Scientist: How does a small helical protein grip a surface made mostly of β-strands, where small nonpolar side chains lie among charged ones and backbone groups must trade water for another partner?

Colleague: That is the problem posed by this site on the UPF0235 protein KC929_02990, from a Patescibacteria bacterium. The binder is an 83-residue minibinder. All structures and binding effects here are computed predictions, not experimental measurements.

Scientist: The target sequence is: MENKIRIAVRVQPNARVNRVEKVGVVSYRVMTTASPEAGKANQAVIKLLAKHLGVAASLITLISGGNARDKVFQIQT

The starting binder is: MSIKERIEELVDEIAEVGVENISSELAEDLIDFMFGPAPPGYELEKKLKENGFSDEEIIEIFQKAADFYVEFEEELKEELENQ

Predicted starting complex, target first:
């Protein structure tokens, strides 16, 4: 009944640009201008992923790697 | 062992046991290959496709690695909190 997919994301905060790059079937590299502190990068990454994937941001949840560059997000489908 | 040889070894093991039977030990080995931007993650996916795995099967393989990564982080957090 419930459809979920987890994606692996390597995040580069403090980047010069905001960019999402697909590097595998469920793997992404995300660059964000947001700082790494206080969850700012995480929220920016969610918005960028939502735009890239064409899904509502509310369907994307950080599951692992809150303060790490290697993060797992869950996308409810 | 080269990265290519390691990838071939992992693909052979996955084909031998089957996607639904991937052990936690195998899932742990796959973690290093699921994060970009390193070529190894891309090459593992490419090799799986060459060996006849569907996109759906490849997604499931990486879901098992992602699940293990999440479980590993939860365990590490608990250990740090208990110090």
């Amino acid at each position: 009944m419930e459809n979920k997919i987890r994606i692996a994301v390597r995040v580069q905060p403090n980047a010069r640009v905001n960019r999402v790059e697909k590097v595998g079937v469920v793997s992404y590299r995300v660059m964000t201008t947001a700082s790494p502190e206080a969850g700012k990068a995480n929220q920016a990454v969610i918005k960028l992923l939502a735009k890239h994937l064409g899904v509502a941001a509310s369907l994307i949840t950080l599951i692992s790697g809150g303060n790490a560059r290697d993060k797992v997000f869950q996308i409810q489908t | 062992m080269s990265i290519k040889e390691r990838i071939e070894e992992l693909v052979d093991e996955i084909a031998e046991v089957g996607v639904e039977n991937i052990s936690s030990e195998l899932a742990e080995d796959l973690i290093d290959f699921m994060f970009g931007p390193a070529p190894p993650g891309y090459e593992l996916e490419k090799k799986l496709k060459e060996n006849g795995f569907s996109d759906e099967e490849i997604i499931e393989i990486f879901q098992k690695a992602a699940d293990f990564y999440v479980e590993f982080e939860e365990e590490l957090k608990e250990e740090l909190e208990n110090q």

Call the best design so far the parent. Does the binder mutant Y69F hold onto the target as well as the starting design?

Colleague: No, it is predicted to hold on less well. The binder's Tyr69, in helix 4, rests against target Ser64 and Val72 and hydrogen-bonds to the backbone of target Asp70. Phenylalanine keeps the ring but lacks the hydroxyl. Losing that bond may matter in this background, though the mutant has no reliable bound arrangement to inspect. The parent stays.

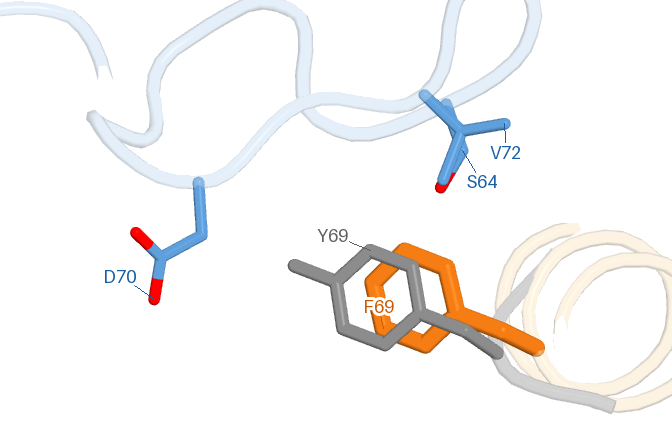
Y69F beside target Ser64, Asp70 and Val72, with the old side chain gray, the new one orange and target residues blue. The close-ups each come from a single predicted structure, whose polar contacts are dashed; the text goes by what most predictions agree on, which may be fewer bonds.

Scientist: Should I3E be considered a downgrade from the parent?

Colleague: No, it is predicted to be essentially a lateral move. Position 3 is in the binder's first helix, and neither isoleucine nor glutamate keeps contact with the target, which may be why the new charge matters so little. Ile3 stays.

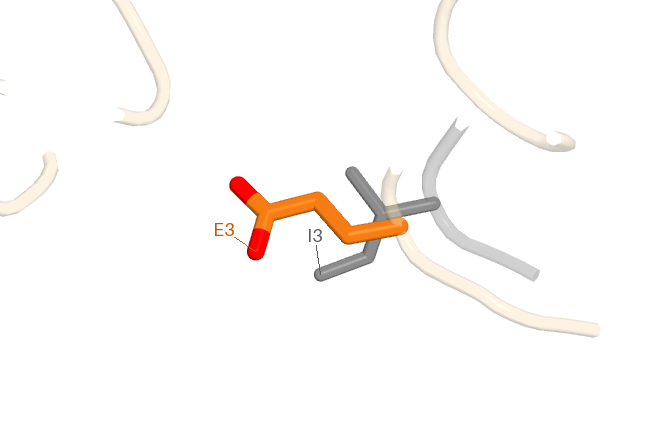
I3E, with no target residue close enough to draw.

Scientist: Is P40A/G41M/Y69F a gain-of-affinity combination?

Colleague: Yes, predicted affinity improves greatly, and this becomes the parent. In binder helix 3, position 40 has no lasting target contact before or after, but Met41 reaches target Gly24, which glycine does not. Phe69 still lies against target Ser64 and Val72, without tyrosine's hydrogen bond. Elsewhere, the backbones of binder Met34 and Gly36 gain hydrogen bonds to target Arg29, and binder Phe35 meets target Arg10, while binder Ile59 leaves target Ile5 and Val26.

Replacing a glycine may steady the helix as well as add packing, but no single mutation can take the credit. Notice that Y69F, unfavorable alone, is carried forward in this company.

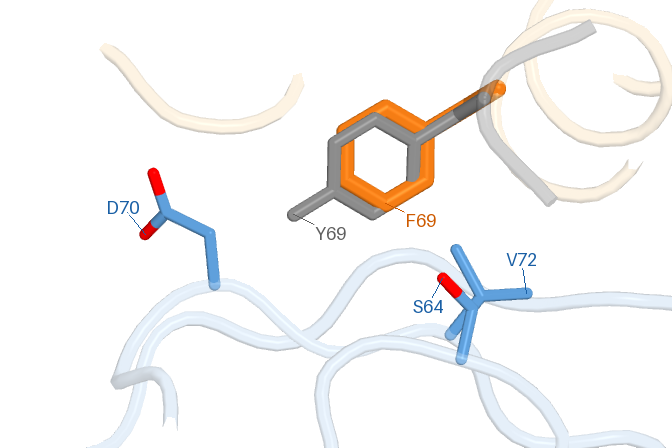
Y69F within P40A/G41M/Y69F, beside target Ser64, Asp70 and Val72.

Scientist: Does A38L/M41T leave binding unchanged?

Colleague: No, predicted binding goes down. In binder helix 3, Leu38 touches target Val23 just as alanine does, while Thr41 contacts Val23 in place of target Gly24. Binder Met34 loses its backbone bond to target Arg29, and binder Phe35 loses both packing and a backbone bond with target Arg10. The new shapes may nudge that neighboring segment out of position. Neither mutation is kept.

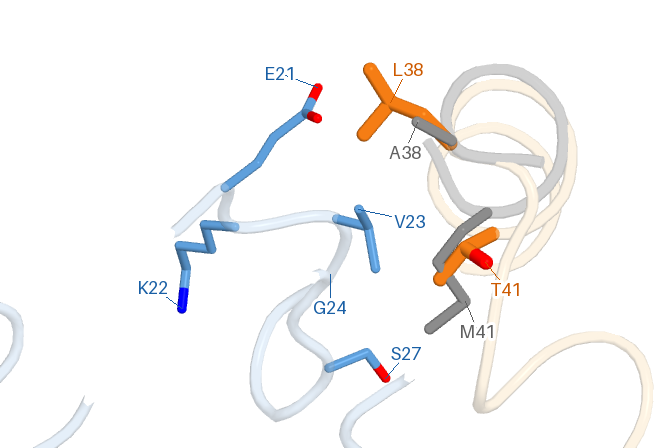
A38L and M41T near target Glu21, Lys22, Val23, Gly24 and Ser27.

Scientist: Tell me whether M34W/A38F/E45N affects how the binder binds.

Colleague: It seems to: modelled binding weakens sharply, so the parent stands. There, Met34 of helix 2 sits against target Ala8 and bonds through its backbone to target Ser27 and Arg29. Binder Ala38 touches target Val23, and binder Glu45 bonds to the backbone of target Val25. The mutant cannot be placed with confidence. Large rings might crowd the site and asparagine might fall short, but these effects cannot be separated.

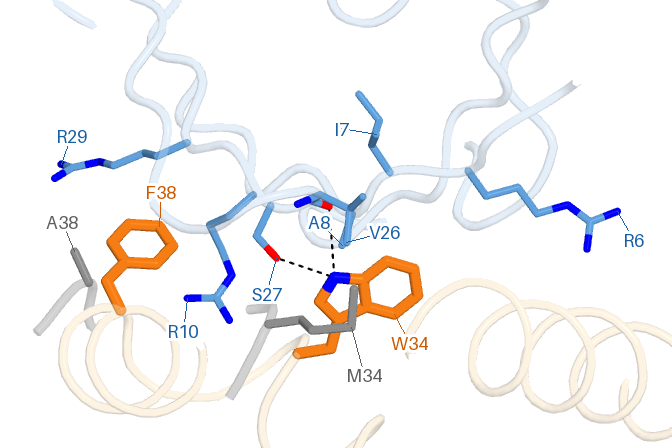
M34W and A38F, with target residues including Ala8, Arg10, Ser27 and Arg29.

Scientist: Does the E45F mutant still hold on as well as the parent?

Colleague: No, it is expected to hold on far less well, and it is dropped. Glu45, in binder helix 3, lies across target Gly24 and Val25 while making its hydrogen bond. Phenylalanine's side chain cannot make that bond, a plausible reason why no dependable complex emerges.

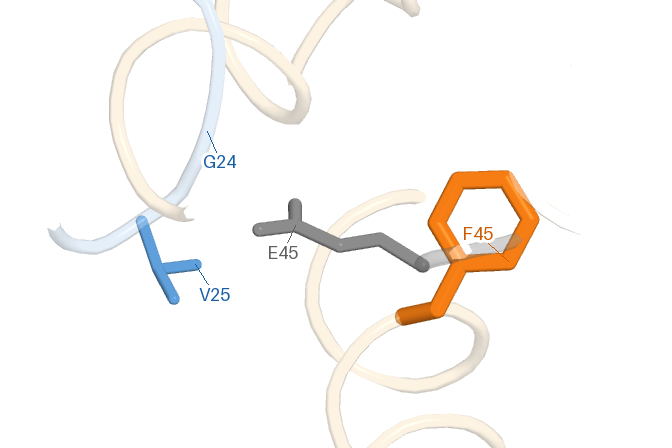
E45F laid onto the parent's pose, beside target Gly24 and Val25.

Scientist: Would A66K count as a downgrade?

Colleague: Yes, a severe one in the predictions. Ala66, in binder helix 4, only grazes target Arg6, and the lysine mutant has no convincing placement. A long, positive side chain probably lacks room there and may also repel the arginine. Light contact need not mean spare space. Alanine stays.

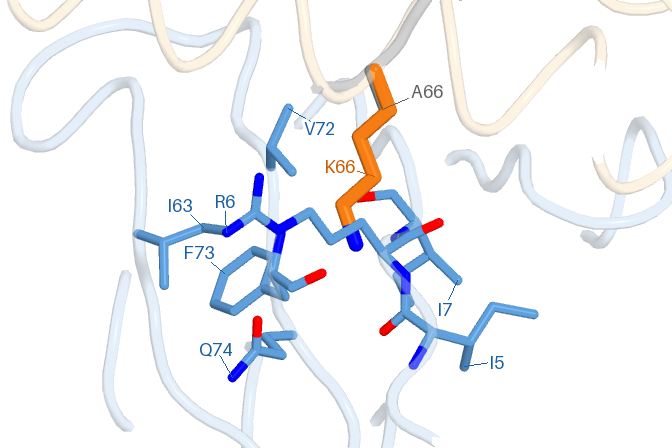
A66K laid onto the parent's pose, among target residues including Ile5, Arg6, Ile7 and Val72.

Scientist: Is F35Y a gain-of-affinity mutation?

Colleague: No, it greatly reduces predicted affinity. Phe35, at the end of binder helix 2, nestles among target Ala8, Val9, Arg10, Asp70 and Lys71. Tyrosine retains most of this, along with the backbone bonds to target Arg10 and Arg29, but exchanges packing on Lys71 for a hydrogen bond to its backbone. The contacts hardly explain so large a loss; perhaps burying the hydroxyl costs more than the bond repays. Phe35 stays.

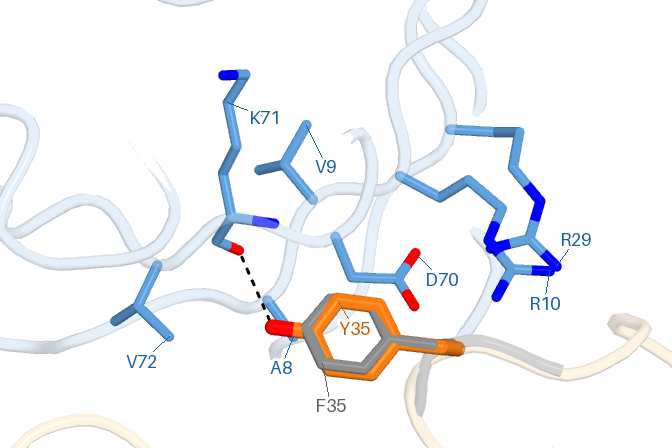
F35Y among target Ala8, Val9, Arg10, Arg29, Asp70, Lys71 and Val72.

Scientist: Is binding unchanged by M34F/Q63E/V70A?

Colleague: No, computed binding falls steeply, and the mutant is set aside with its position unresolved. Besides replacing Met34 next to target Ala8, it alters binder helix 4. There Gln63 lies against target Ile5 and Arg6 and bonds to the Arg6 backbone, while Val70 covers target Ile63 and Val72. Glutamate lacks glutamine's hydrogen-bond donor, alanine offers less nonpolar surface, and phenylalanine is less pliable than methionine. Any of these could contribute.

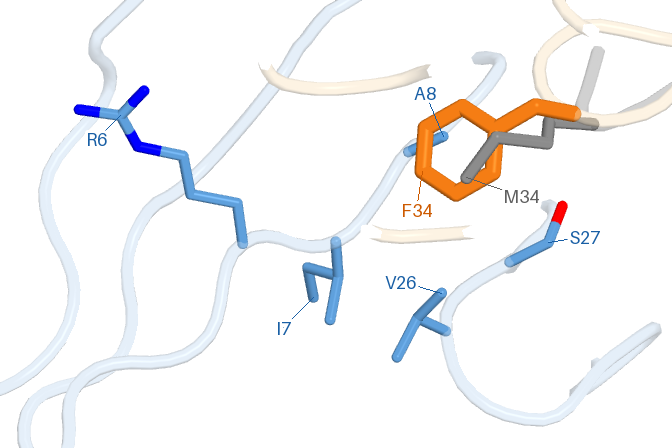
M34F laid onto the parent's pose, near target Arg6, Ile7, Ala8, Val26 and Ser27.

Scientist: Tell me whether F72K affects binding.

Colleague: It seems to: predicted binding improves, and Lys72 joins the parent. Neither residue at this helix 4 position makes sustained contact with the target, so the interface offers no direct explanation. If the position faces water, lysine may simply suit it better than an oily ring.

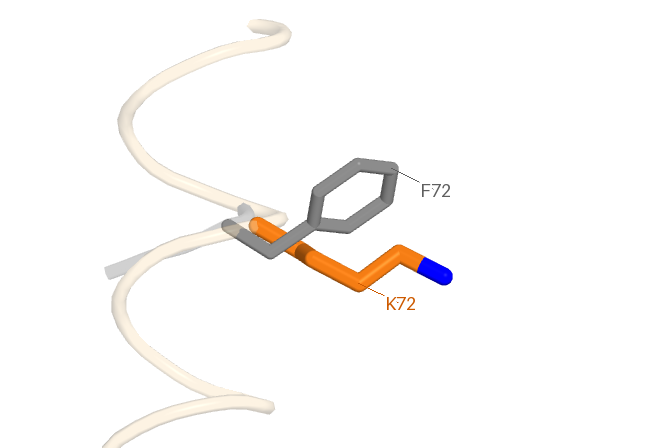
F72K, with no target residue near enough to show.

Scientist: With E45Q, does the binder hold on as well as before?

Colleague: No, its predicted hold is weaker, so Glu45 stays. Glutamine preserves the packing on target Gly24 and Val25 and the hydrogen bond to the Val25 backbone. With length and contacts alike, charge is the likely difference: a carboxylate generally accepts a stronger hydrogen bond than a neutral amide.

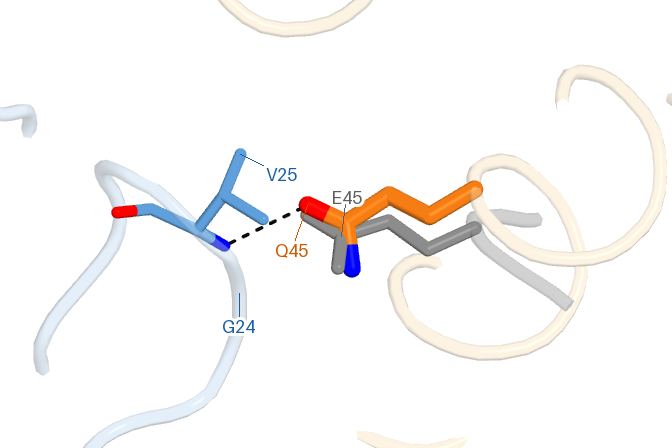
E45Q beside target Gly24 and Val25.

Scientist: Should we regard F33L/F62R as a downgrade?

Colleague: Yes, a large predicted downgrade, and neither mutation is kept. The parent's Phe33, in helix 2, just brushes target Arg29, while its Phe62, in helix 4, leans on target Val26. Arginine would put a charge against that nonpolar side chain, but with paired mutations and no trustworthy bound structure, the loss cannot be pinned on it.

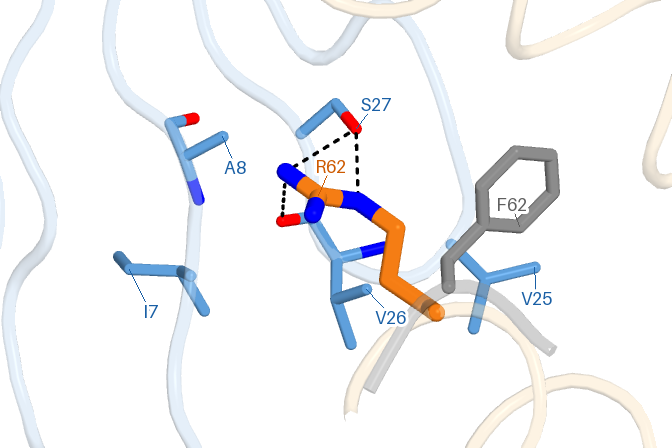
F62R near target Ile7, Ala8, Val25, Val26 and Ser27.

Scientist: Does F35L/E45V bring a gain in affinity?

Colleague: No, modelled affinity drops a long way, and the parent remains. How this mutant would sit is uncertain. Leucine probably fills less of the space that binder Phe35 occupies between target Ala8 to Arg10 and Asp70 to Lys71, and valine cannot reproduce binder Glu45's side-chain bond to target Val25. Either could hurt.

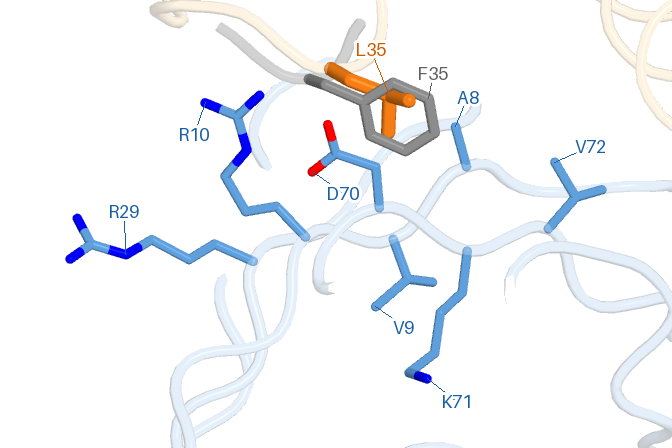
F35L among target residues including Ala8, Val9, Arg10, Asp70 and Lys71.

Scientist: Does F33L alone leave binding unchanged?

Colleague: No, predicted binding goes far down, so Phe33 stays. Leucine, like phenylalanine, only skims target Arg29. Elsewhere, binder Tyr42 loses a hydrogen bond to the backbone of target Lys22, while binder Met41 and Phe62 gain contacts with target Ser27 and Val25, respectively. The ring may support the binder's own shape. This also means the F33L/F62R result need not reflect the arginine.

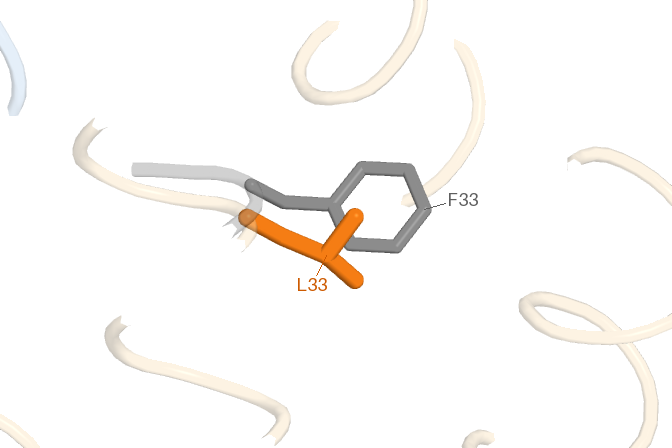
F33L, with no target residue within drawing distance.

Scientist: Tell me whether Q63Y/F69H makes a difference to binding.

Colleague: It appears to: computed binding weakens greatly. Binder Tyr63 still touches target Arg6 but lacks glutamine's bond to that backbone and its contact with target Ile5. Binder His69 scarcely reaches target Ser64, Asp70 and Val72, where Phe69 sits snugly. Binder Met41 also shifts from target Gly24 to Ser27, and binder Ile59 picks up target Val26. Both the missing bond and the smaller, more polar ring at 69 may count. The parent is retained.

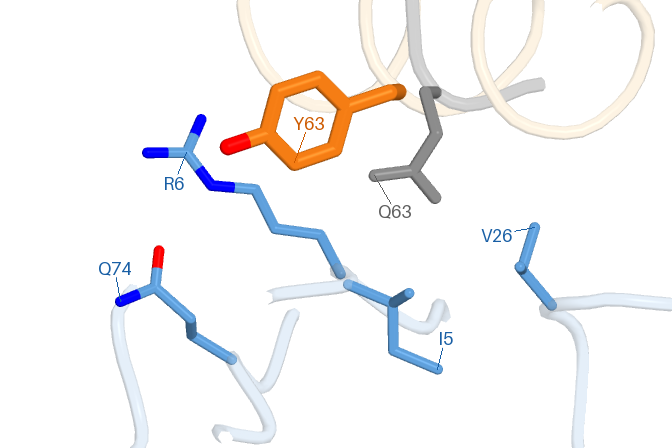
Q63Y near target Ile5, Arg6, Val26 and Gln74.

Scientist: Is E45D a step down from the parent?

Colleague: Yes, a big step down by prediction, and it is discarded. Aspartate keeps the charge but is a methylene shorter. It makes only glancing contact with target Val25, losing the backbone bond and the packing on target Gly24. Binder Tyr42 also loses its bond to target Lys22, although binder Ile58 gains contact with Val25. Taken with E45Q, this suggests that position 45 needs both reach and charge.

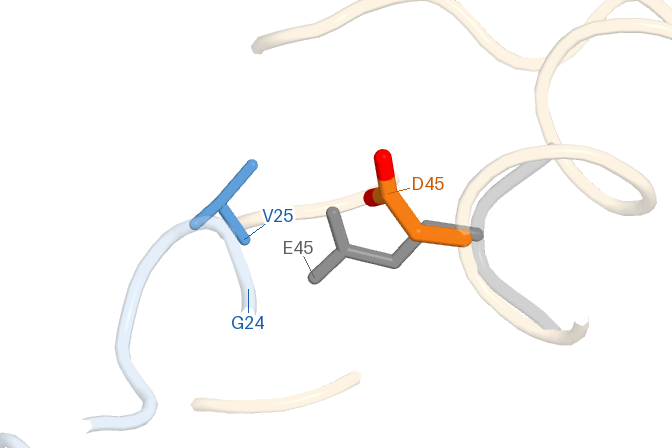
E45D beside target Gly24 and Val25.

Scientist: Is Q63W a gain-of-affinity substitution?

Colleague: No, expected affinity is much lower. Tryptophan rests on target Ile5 and Val26 but gives up the packing and backbone bond at target Arg6. Binder Asp67 now packs against that arginine, while binder Phe62 loses Val26. As with tyrosine, a bulky ring seems a poor exchange for a well-placed amide. Gln63 stays.

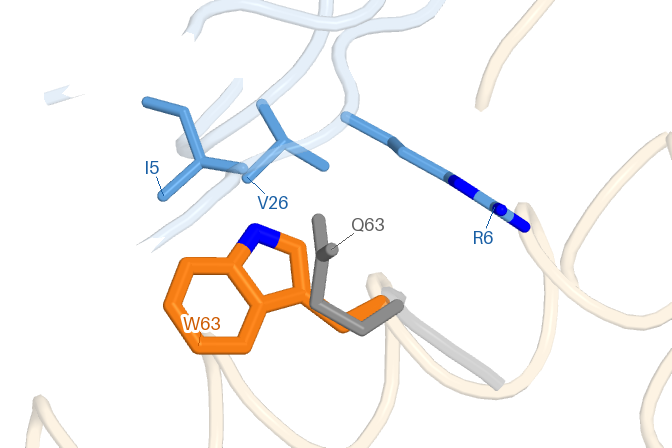
Q63W beside target Ile5, Arg6 and Val26.

Scientist: Does binding stay the same with Q63E/D67E/E73Y?

Colleague: No, it declines sharply in the predictions, and none of these is carried forward. Along the parent's helix 4, Gln63 bonds to the backbone of target Arg6, Asp67 forms a salt bridge with that arginine, and Glu73 hydrogen-bonds to target Ser64 and the Gly65 backbone. The mutations remove a donor, lengthen an acid and replace another acid with a ring. With no credible bound geometry, which matters most remains open.

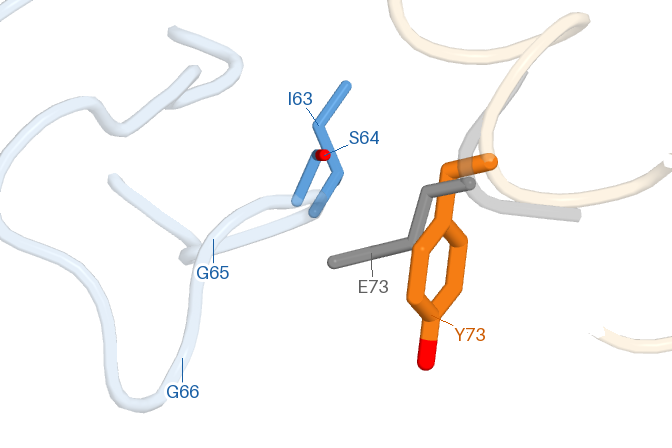
E73Y laid onto the parent's pose, near target Ile63, Ser64, Gly65 and Gly66.

Scientist: Tell me whether A27L/I31L affects how the binder binds.

Colleague: It seems to: predicted binding improves, making this the parent. Both positions are in binder helix 2, with no persistent target contact before or after. Binder Phe69 does gain packing against target Lys71. The leucines might improve the helix or the binder's internal packing, but that is inference, and their contributions are not separated.

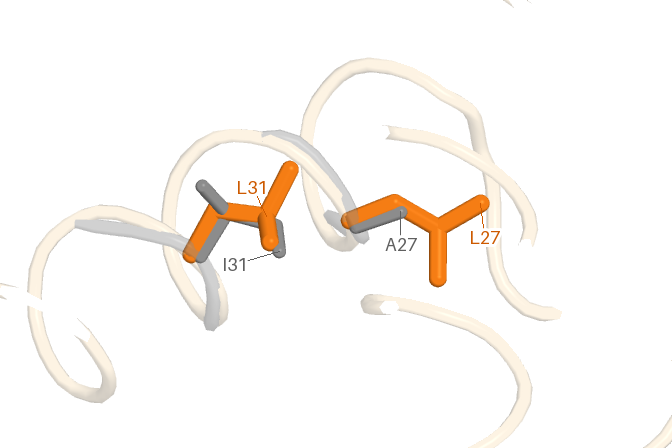
A27L and I31L, with no target residue close enough to appear.

Scientist: Which design comes out best overall?

Colleague: The one carrying A27L/I31L/P40A/G41M/Y69F/F72K. It is predicted to bind far better than the starting design, with a confidently modelled interface. Its sequence is: MSIKERIEELVDEIAEVGVENISSELLEDLLDFMFGPAPAMYELEKKLKENGFSDEEIIEIFQKAADFFVEKEEELKEELENQ

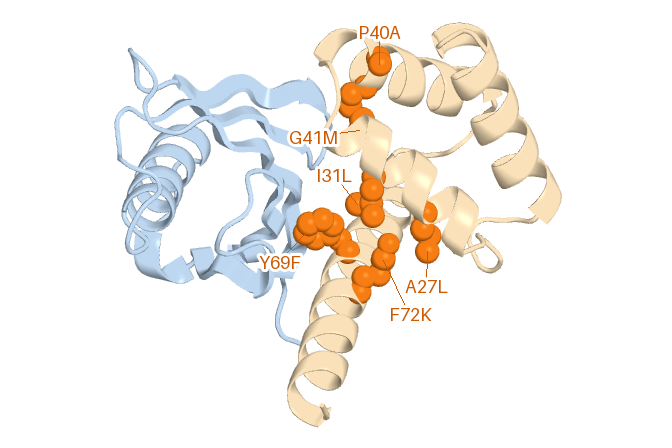
The whole final complex, with the target pale blue, the binder pale orange and side chains that differ from the start as orange spheres.

Scientist: So what does this target want from a binder?

Colleague: The predictions favor close nonpolar packing combined with well-placed hydrogen bonds involving backbone. At binder position 35 they favor phenylalanine, without a hydroxyl, against target Ala8, Val9, Arg10, Asp70 and Lys71. Around it, the backbone of binder residues 34 to 36 bonds to target Ser27, Arg29 and Arg10. Position 45 does best as glutamate, reaching the backbone of target Val25, and position 63 as glutamine, bonding to that of target Arg6.

The favored design also sets Ala38 and Met41 against target Val23, Phe62 against target Val26, and Phe69 and Val70 over target Ser64 and Val72. Its Asp67 pairs with target Arg6 and its Glu73 with target Ser64, though the separate worth of these supporting contacts is less certain.

The predictions argue against lysine at binder position 66, large rings at 63, and a shorter or uncharged residue at 45. They also reward attention to binder positions with little or no target contact, favoring Phe33, Lys72 and the pair Leu27 and Leu31.